This tutorial follows a small three-helix protein, 78 residues long, as it is changed step by step to suit one target: a P22AR C-terminal domain-containing protein from the bacterium Xenorhabdus bovienii. The sequence used may be a single domain of it. Every structure and outcome here is computed, not measured, so each binding effect is a prediction, and whether any design really binds is unknown.

Target sequence: MLEGEYIAKEKYSVPKAQQQLSDDELITLCWSWKYLSFCCAYMSDVYPILKAAEHRLAGKFHSMTEDGFRSAREVQSILHRLSADLEPNTFDNSRILRNLRQEFLPLP
Starting binder sequence: SEMDELLAEVRRLIAELRDLGGDRMAERLDRLADFAEEGGRSPDPIAREVAPHLLRHMIGYVRKEIAEYRRDLARARS

Computed backbone of the complex, before any changes:
Amino acid sequence: MLEGEYIAKEKYSVPKAQQQLSDDELITLCWSWKYLSFCCAYMSDVYPILKAAEHRLAGKFHSMTEDGFRSAREVQSILHRLSADLEPNTFDNSRILRNLRQEFLPLP
Amino acid sequence: SEMDELLAEVRRLIAELRDLGGDRMAERLDRLADFAEEGGRSPDPIAREVAPHLLRHMIGYVRKEIAEYRRDLARARS
């Protein structure tokens, strides 16, 4: 059997759109990740109330919280990589970069 | 009332966070506190029940943020 198919594909990627994120855009995405994480934590705190009330939205809050935290972790990984060379321009922005490197939100 | 006490505490904590330089999150938290305040007056009983839980969640979150801002500020002064 020829081994052509198993041969590790050299890293060959189709060029993607050439537009790069500006430092400000990347910082904005980092803050959006933090706010998404906060919203997920809030929904996680509300869910037991809805569940106890047998509210029609209980299931949606549960699934949105699980999906939201998973998405936040995936976005965090991406932003961590993209921000590796980013210089913070304010103390507040330096804090968001520190959050990216230090914190993963717990799953509910 | 419990809502009045929770609102006072969360507003105090948000102001402290803003004084530490956390302006972006403080702005968002202020708007969320406004939302919780409106929820406490909602004709919907579930919304009224959820409002104090949102405020308690915010209080815990902001206390943690303040502690981290203070730690990071201390590191920056060294």

The target site is mostly helical. One stretch offers Trp31, Lys34, Tyr35, Phe38, Ala41 and Tyr42, followed by Asp45, Val46 and Ile49, with His55 in a nearby loop. A second patch holds Phe91, Asp92, Arg95 and Arg98. The site is therefore greasy and aromatic in the middle, with charges around it.

The binder meets it with helices 2 and 3. In the starting model, binder Arg24, Met25, Arg28, Leu29 and Leu32 lie along target Trp31 to Phe38. Binder Ile46 to Tyr61 covers Phe38 to His55, while Glu65, Glu68, Tyr69, Asp72 and Leu73 face the second patch. Each round below changes the best design so far.

The first round makes two changes: glycine 21 to alanine, in the loop before helix 2, and valine 50 to alanine, in helix 3. Gly21 only grazes target Asp92, while Val50 rests against Val46 and Ile49. Predicted affinity falls, and the starting design stays in place. The variant has no reliable modelled pose, so its contacts cannot be read. Alanine's smaller side chain may fill the space beside Val46 and Ile49 less well, but the changes are not separated.

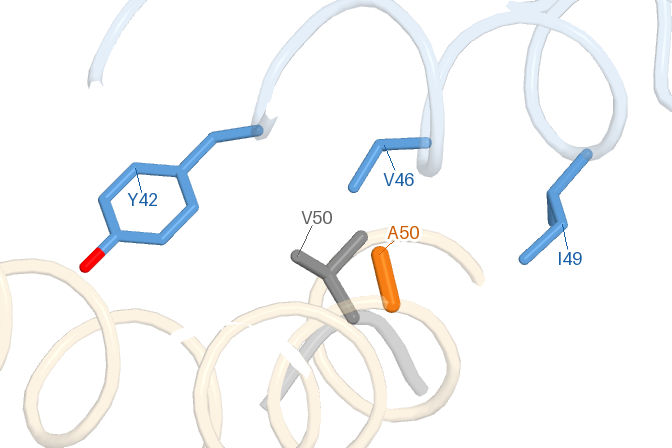
Valine 50 to alanine near target Tyr42, Val46 and Ile49, with the old side chain gray, the new one orange and the target's residues blue. Throughout, dashed lines are the polar contacts of just the one model drawn; some don't hold up in repeat predictions, and the text doesn't count them.

The second round changes tyrosine 61 to histidine and leucine 73 to phenylalanine, both in helix 3. Tyr61 touches target Phe38, and Leu73 touches Phe91. The pair scores level with the best design so far, which is kept. His61 holds on to Phe38 and adds packing and a hydrogen bond with Tyr42, while Phe73 stays on Phe91. Binder His57 loses Phe38, which may offset the gain.

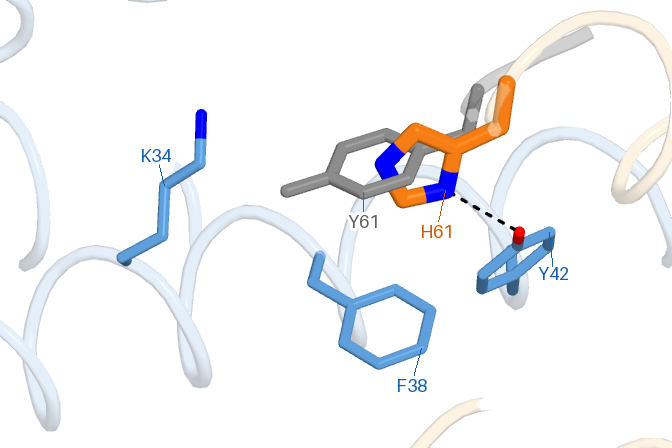
Tyrosine 61 to histidine beside target Lys34, Phe38 and Tyr42.

In the third round, arginine 28 becomes phenylalanine in helix 2, and valine 50 becomes leucine. Arg28 lies on target Tyr35; Val50 touches Val46 and Ile49. This pair outperforms the starting design in silico and becomes the best design so far. Phe28 now meets both Tyr35 and Phe38, and Leu50 keeps its neighbors while its backbone hydrogen-bonds to Tyr42. The backbones of binder Asp23 and Arg24 also gain hydrogen bonds to Asp92. An uncharged aromatic ring plausibly suits the aromatic pair better than arginine does.

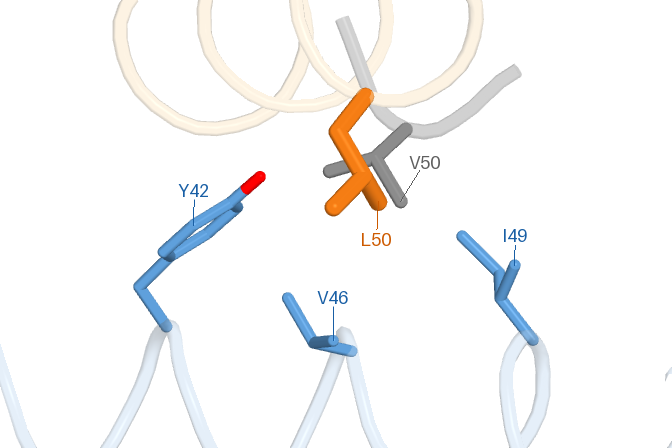
Valine 50 to leucine beside target Tyr42, Val46 and Ile49.

The fourth round changes leucine 20 to arginine, in helix 1, and methionine 58 to leucine, in helix 3. The old residues make only light contact, Leu20 with target Phe91 and Met58 with Phe38. The variant scores below the best design so far and is dropped. Arg20 and Leu58 both settle more firmly on those same residues, but elsewhere Met25 loses Tyr35, His57 loses Ala41 and Leu73 loses Phe91. Those losses may outweigh the gains; the contacts do not settle it.

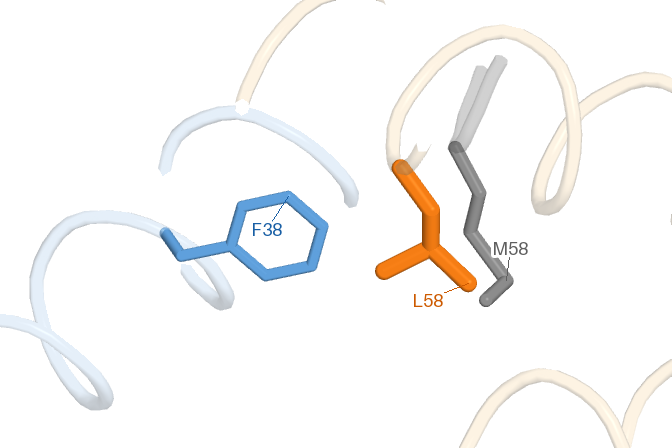
Methionine 58 to leucine beside target Phe38.

The fifth round takes arginine 24 to glutamine and glutamate 68 to proline. Arg24 packs against target Trp31, and its backbone hydrogen-bonds to Tyr35 and Asp92. Glu68 forms a salt bridge with Arg95. The modelled interaction gets weaker, so the best design so far is unchanged. Gln24 keeps Trp31 and the backbone bond to Asp92, and its side chain now hydrogen-bonds to Tyr35. Pro68 merely rests on Arg95. Losing a negative charge opposite arginine may contribute, though the pair cannot be untangled.

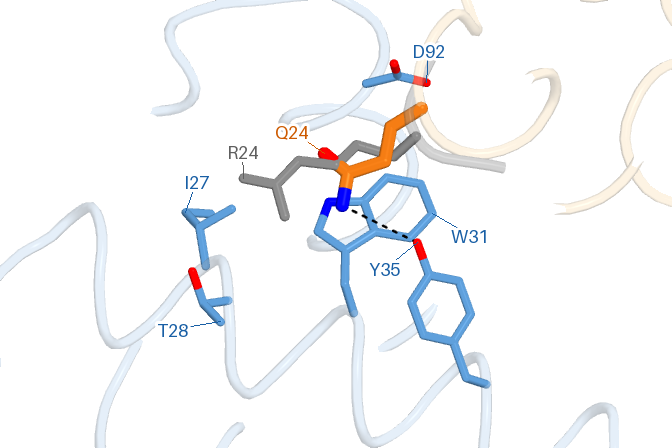
Arginine 24 to glutamine among target residues including Trp31, Tyr35 and Asp92.

The sixth round makes three changes: arginine 24 to histidine, histidine 53 to glutamate and tyrosine 61 to phenylalanine. Arg24 has the contacts just described. His53 packs on target Tyr42, Asp45, Val46 and Ile49 and hydrogen-bonds to Tyr42, while Tyr61 sits on Phe38. Predicted affinity rises, and the trio is carried forward. His24 keeps every earlier contact and adds a side-chain hydrogen bond to Asp92. Phe61 touches Lys34 as well as Phe38, but Glu53 retains only Ile49. The new polar contact at Asp92 may help, though no single change can claim the gain.

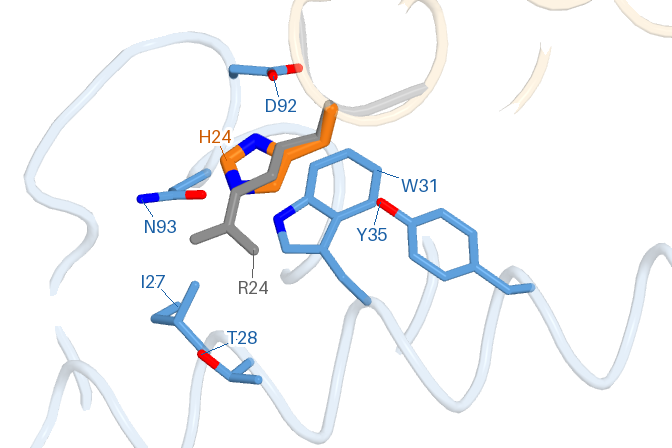
Arginine 24 to histidine among target residues including Trp31, Tyr35, Asp92 and Asn93.

The seventh round changes isoleucine 46 to leucine, leucine 54 to isoleucine and glutamate 65 to aspartate, all in helix 3. Ile46 packs on target His55, Leu54 on Tyr42, and Glu65 forms a salt bridge with Lys34. In silico, the trio underperforms by a wide margin and is set aside. No dependable pose emerges. Aspartate is shorter than glutamate and may reach Lys34 less easily, but three changes arrived together.

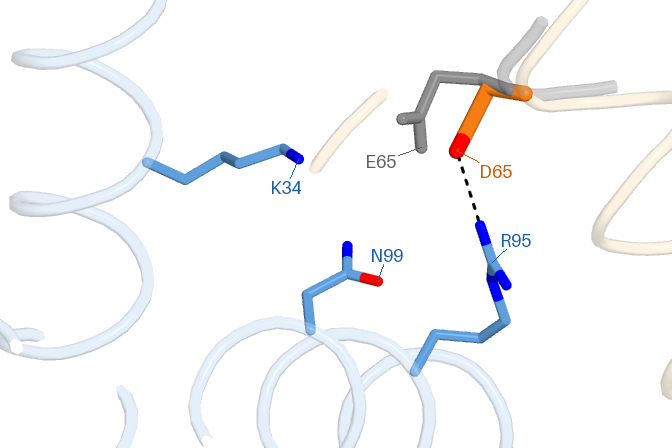
Glutamate 65 to aspartate near target Lys34, Arg95 and Asn99.

The eighth round swaps leucine 54 for lysine and alanine 76 for leucine, near the end of helix 3. Leu54 packs on target Tyr42; Ala76 has no steady contact. The variant scores above the best design so far and replaces it. Lys54 remains against Tyr42, and Leu76 reaches Phe91, although Leu50 loses its backbone hydrogen bond to Tyr42. The added greasy contact at Phe91 is a reasonable explanation, but not an isolated one.

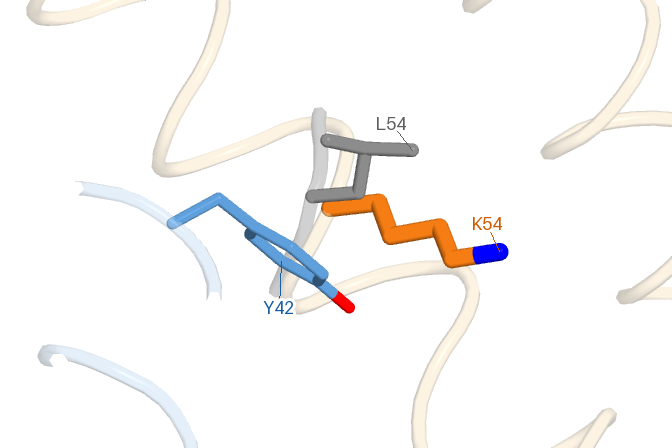
Leucine 54 to lysine beside target Tyr42.

In the ninth round, histidine 24 becomes phenylalanine and phenylalanine 28 becomes serine. His24 packs on target Trp31 and hydrogen-bonds to Asp92 through its side chain, with backbone bonds to Tyr35 and Asp92. Phe28 covers Tyr35 and Phe38. Predicted affinity drops sharply, and the best design so far stays. The new pose cannot be trusted. Serine is small and polar, a likely poor substitute for a ring between aromatic neighbors, though the change at 24 may matter too.

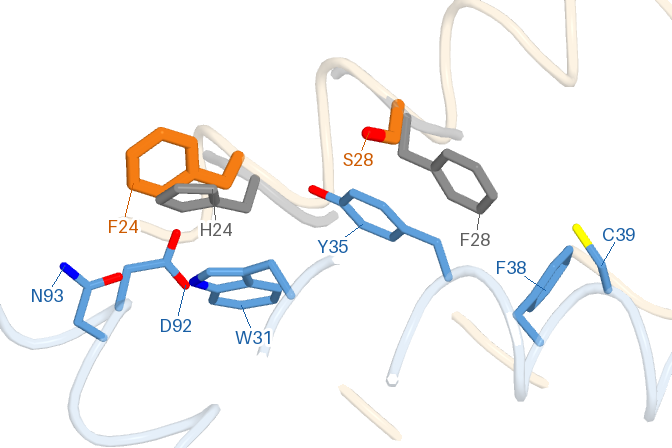
Histidine 24 to phenylalanine and phenylalanine 28 to serine, laid onto the earlier design's pose, near target residues including Trp31, Tyr35, Phe38 and Asp92.

The tenth round combines glutamate 5 to aspartate, in helix 1, with glycine 21 to alanine and phenylalanine 28 to arginine. Glu5 has no steady target contact, Gly21 only brushes Asp92, and Phe28 packs on Tyr35 and Phe38. The modelled interaction becomes far weaker, and nothing is carried forward. Again the pose is too uncertain to interpret. Since Phe28 has the most contact to lose, giving up its ring is the likeliest cause, but not a proven one.

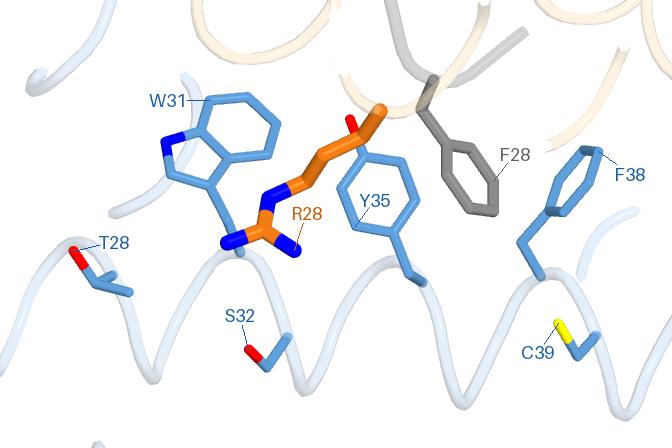
Phenylalanine 28 to arginine among target residues including Trp31, Tyr35 and Phe38.

The eleventh round changes leucine 50 to aspartate and leucine 76 to isoleucine. Leu50 lies lightly against target Tyr42 and Val46, and Leu76 packs on Phe91. The pair scores far below the best design so far, which remains. No confident placement is available. A negative charge is probably unwelcome beside nonpolar Val46, while the effect of Ile76 cannot be judged separately.

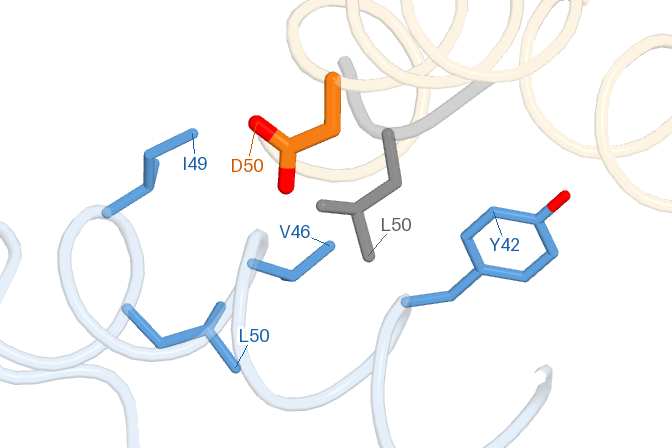
Leucine 50 to aspartate near target Tyr42, Val46, Ile49 and Leu50.

The twelfth round takes aspartate 23 to glutamate, in helix 2, and isoleucine 46 to leucine. Asp23 hydrogen-bonds to target Asp92 through its backbone; Ile46 packs on His55. Predicted affinity is essentially unchanged, and the existing design is kept. Glu23 preserves the backbone bond, and Leu46 touches the target's Leu50 as well as His55. Both swaps keep the character of the side chain, which may be why so little moves.

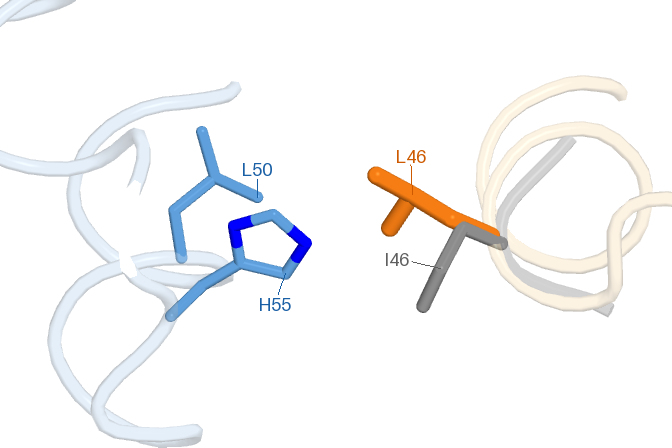
Isoleucine 46 to leucine beside target Leu50 and His55.

The thirteenth round makes three changes: phenylalanine 28 to arginine, lysine 54 to leucine and lysine 64 to glutamate. Phe28 packs on target Tyr35 and Phe38, Lys54 on Tyr42, and Lys64 touches nothing steadily. The trio underperforms heavily in silico and is rejected. This time the pose is readable. Arg28 packs on Trp31 and Tyr35, and its side chain hydrogen-bonds to Ser32 and the backbone of Thr28, but it no longer packs on Phe38. The backbone bonds from Asp23 and His24 vanish as well. Leu54 still meets Tyr42, and Glu64 remains without contact. New polar bonds apparently do not repay what is lost.

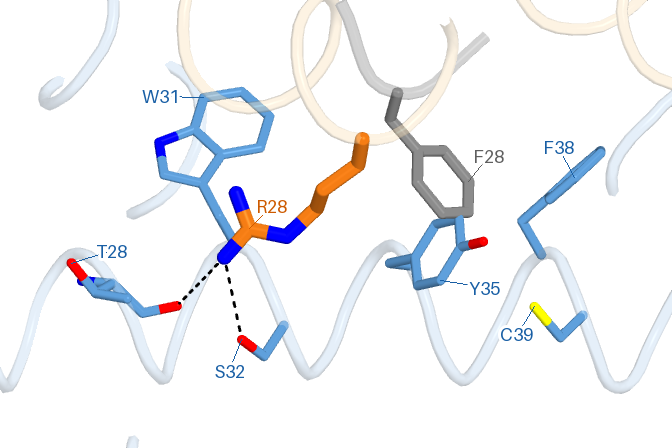
Phenylalanine 28 to arginine among target residues including Thr28, Trp31, Ser32, Tyr35 and Phe38.

The fourteenth round changes glutamate 65 to aspartate, glutamate 68 to alanine and arginine 75 to alanine. Glu65 pairs with target Lys34 and Glu68 with Arg95, whereas Arg75 sits near Arg98, a like charge. The predicted loss is large, and the best design so far stands. The pose is unreliable. Alanine cannot offer Arg95 a charge, which may account for part of the loss; removing the like charge at 75 does not rescue the group.

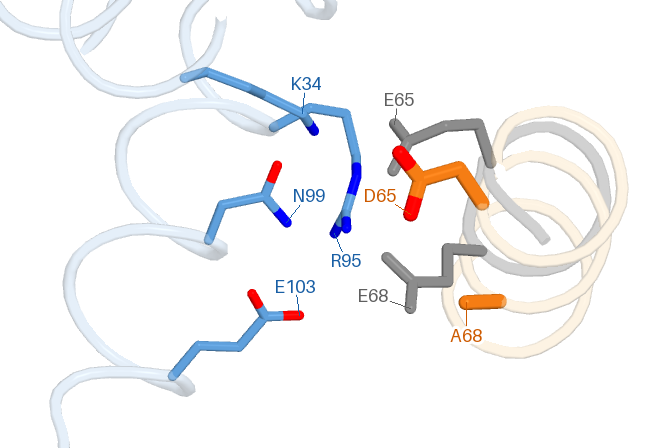
Glutamate 65 to aspartate and glutamate 68 to alanine, laid onto the earlier design's pose, near target Lys34, Arg95, Asn99 and Glu103.

The fifteenth round turns lysine 54 into threonine and leucine 73 into methionine. Lys54 packs on target Tyr42, and Leu73 on Phe91. The variant performs about as well as the best design so far, so it does not replace it. Thr54 still packs on Tyr42 and adds a hydrogen bond to it, while Met73 keeps Phe91. With the main contacts preserved, a level result is unsurprising.

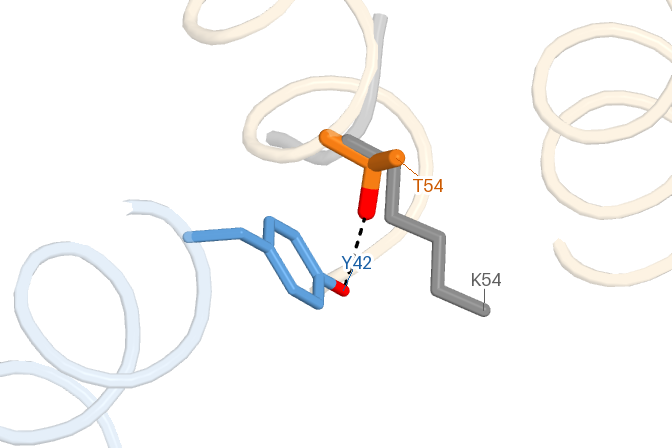
Lysine 54 to threonine beside target Tyr42.

The sixteenth round changes lysine 54 to arginine and glutamate 68 to glutamine. Lys54 packs on target Tyr42, and Glu68 forms its salt bridge with Arg95. The modelled interaction weakens greatly, and the pair is discarded. Arg54 still packs on Tyr42, and Gln68 hydrogen-bonds to Arg95. Neutral glutamine gives up the charge pairing, a plausible cause, yet the contacts alone do not explain so large a drop.

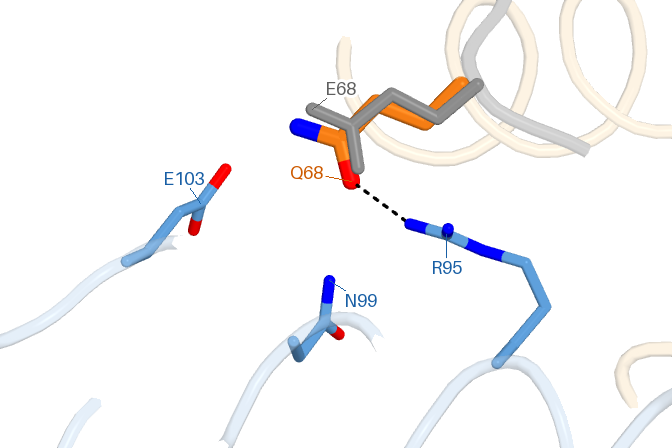
Glutamate 68 to glutamine near target Arg95, Asn99 and Glu103.

The seventeenth round changes aspartate 23 to arginine and phenylalanine 28 to arginine. Asp23 offers its backbone to target Asp92; Phe28 covers Tyr35 and Phe38. Predicted affinity falls steeply, leaving the best design so far in place. No trustworthy pose is found. Loss of the ring at 28 fits the earlier rounds, although Arg23 may also contribute.

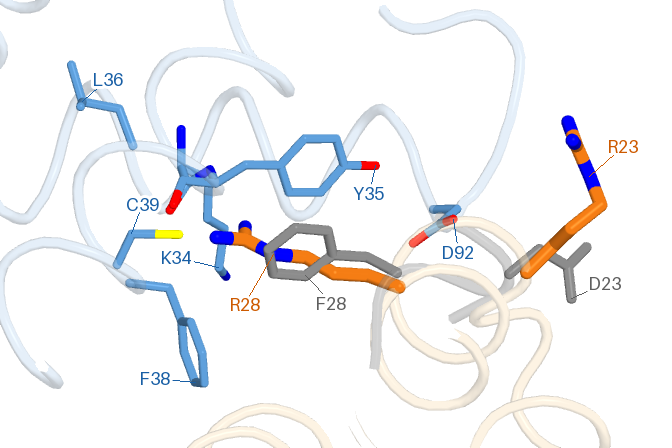
Phenylalanine 28 to arginine and aspartate 23 to arginine, laid onto the earlier design's pose, near target residues including Tyr35, Phe38 and Asp92.

The overall best is therefore the design from the eighth round. It differs from the start by His24, Phe28, Leu50, Glu53, Lys54, Phe61 and Leu76, and its predicted affinity is far higher.

Final binder sequence: SEMDELLAEVRRLIAELRDLGGDHMAEFLDRLADFAEEGGRSPDPIARELAPEKLRHMIGFVRKEIAEYRRDLARLRS

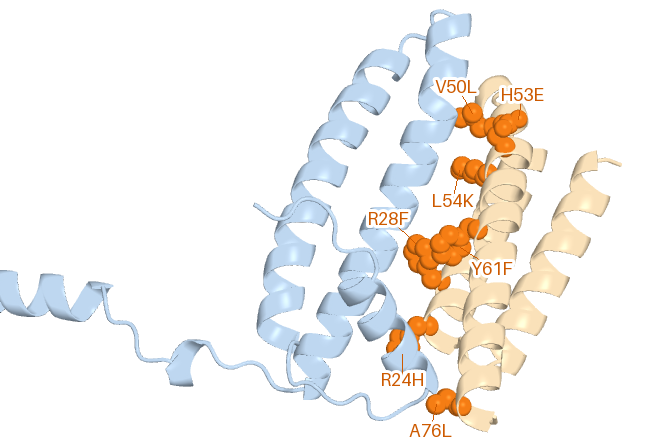
The whole final complex, with the target pale blue, the binder pale orange and the side chains that differ from the start as orange spheres.

What does this target want from a binder? The predictions favor an aromatic side chain at binder position 28, against Tyr35 and Phe38. Phenylalanine arrives in a winning pair, and every variant that replaces it with arginine or serine loses heavily, always alongside other changes. At 24, histidine looks best placed, touching Trp31 and hydrogen-bonding to Asp92; glutamine and phenylalanine both appear in losing pairs.

Along helix 3, position 50 favors a greasy side chain of good size: leucine is in a winning pair, alanine and aspartate in losing ones. Position 46 seems to accept isoleucine or leucine beside His55. Position 54 is less clear: lysine and threonine both look workable against Tyr42, while isoleucine, leucine and arginine appear only in losing groups that also carry other changes. Near Phe91, leucine, phenylalanine and methionine look interchangeable at 73, and leucine at 76 is favored.

Around that core, the predictions favor keeping glutamate at 65 and 68, facing Lys34 and Arg95. Every replacement tried there sits in a losing group, though none was tested alone. Tyr69 and Asp72, which meet Phe91, Asp92, Arg95 and Arg98, were never changed, so their importance is inferred from contacts only. What to avoid, on this evidence, is polar or charged replacement of the ring at 28, a charge at 50, and loss of the negative charges facing Lys34 and Arg95.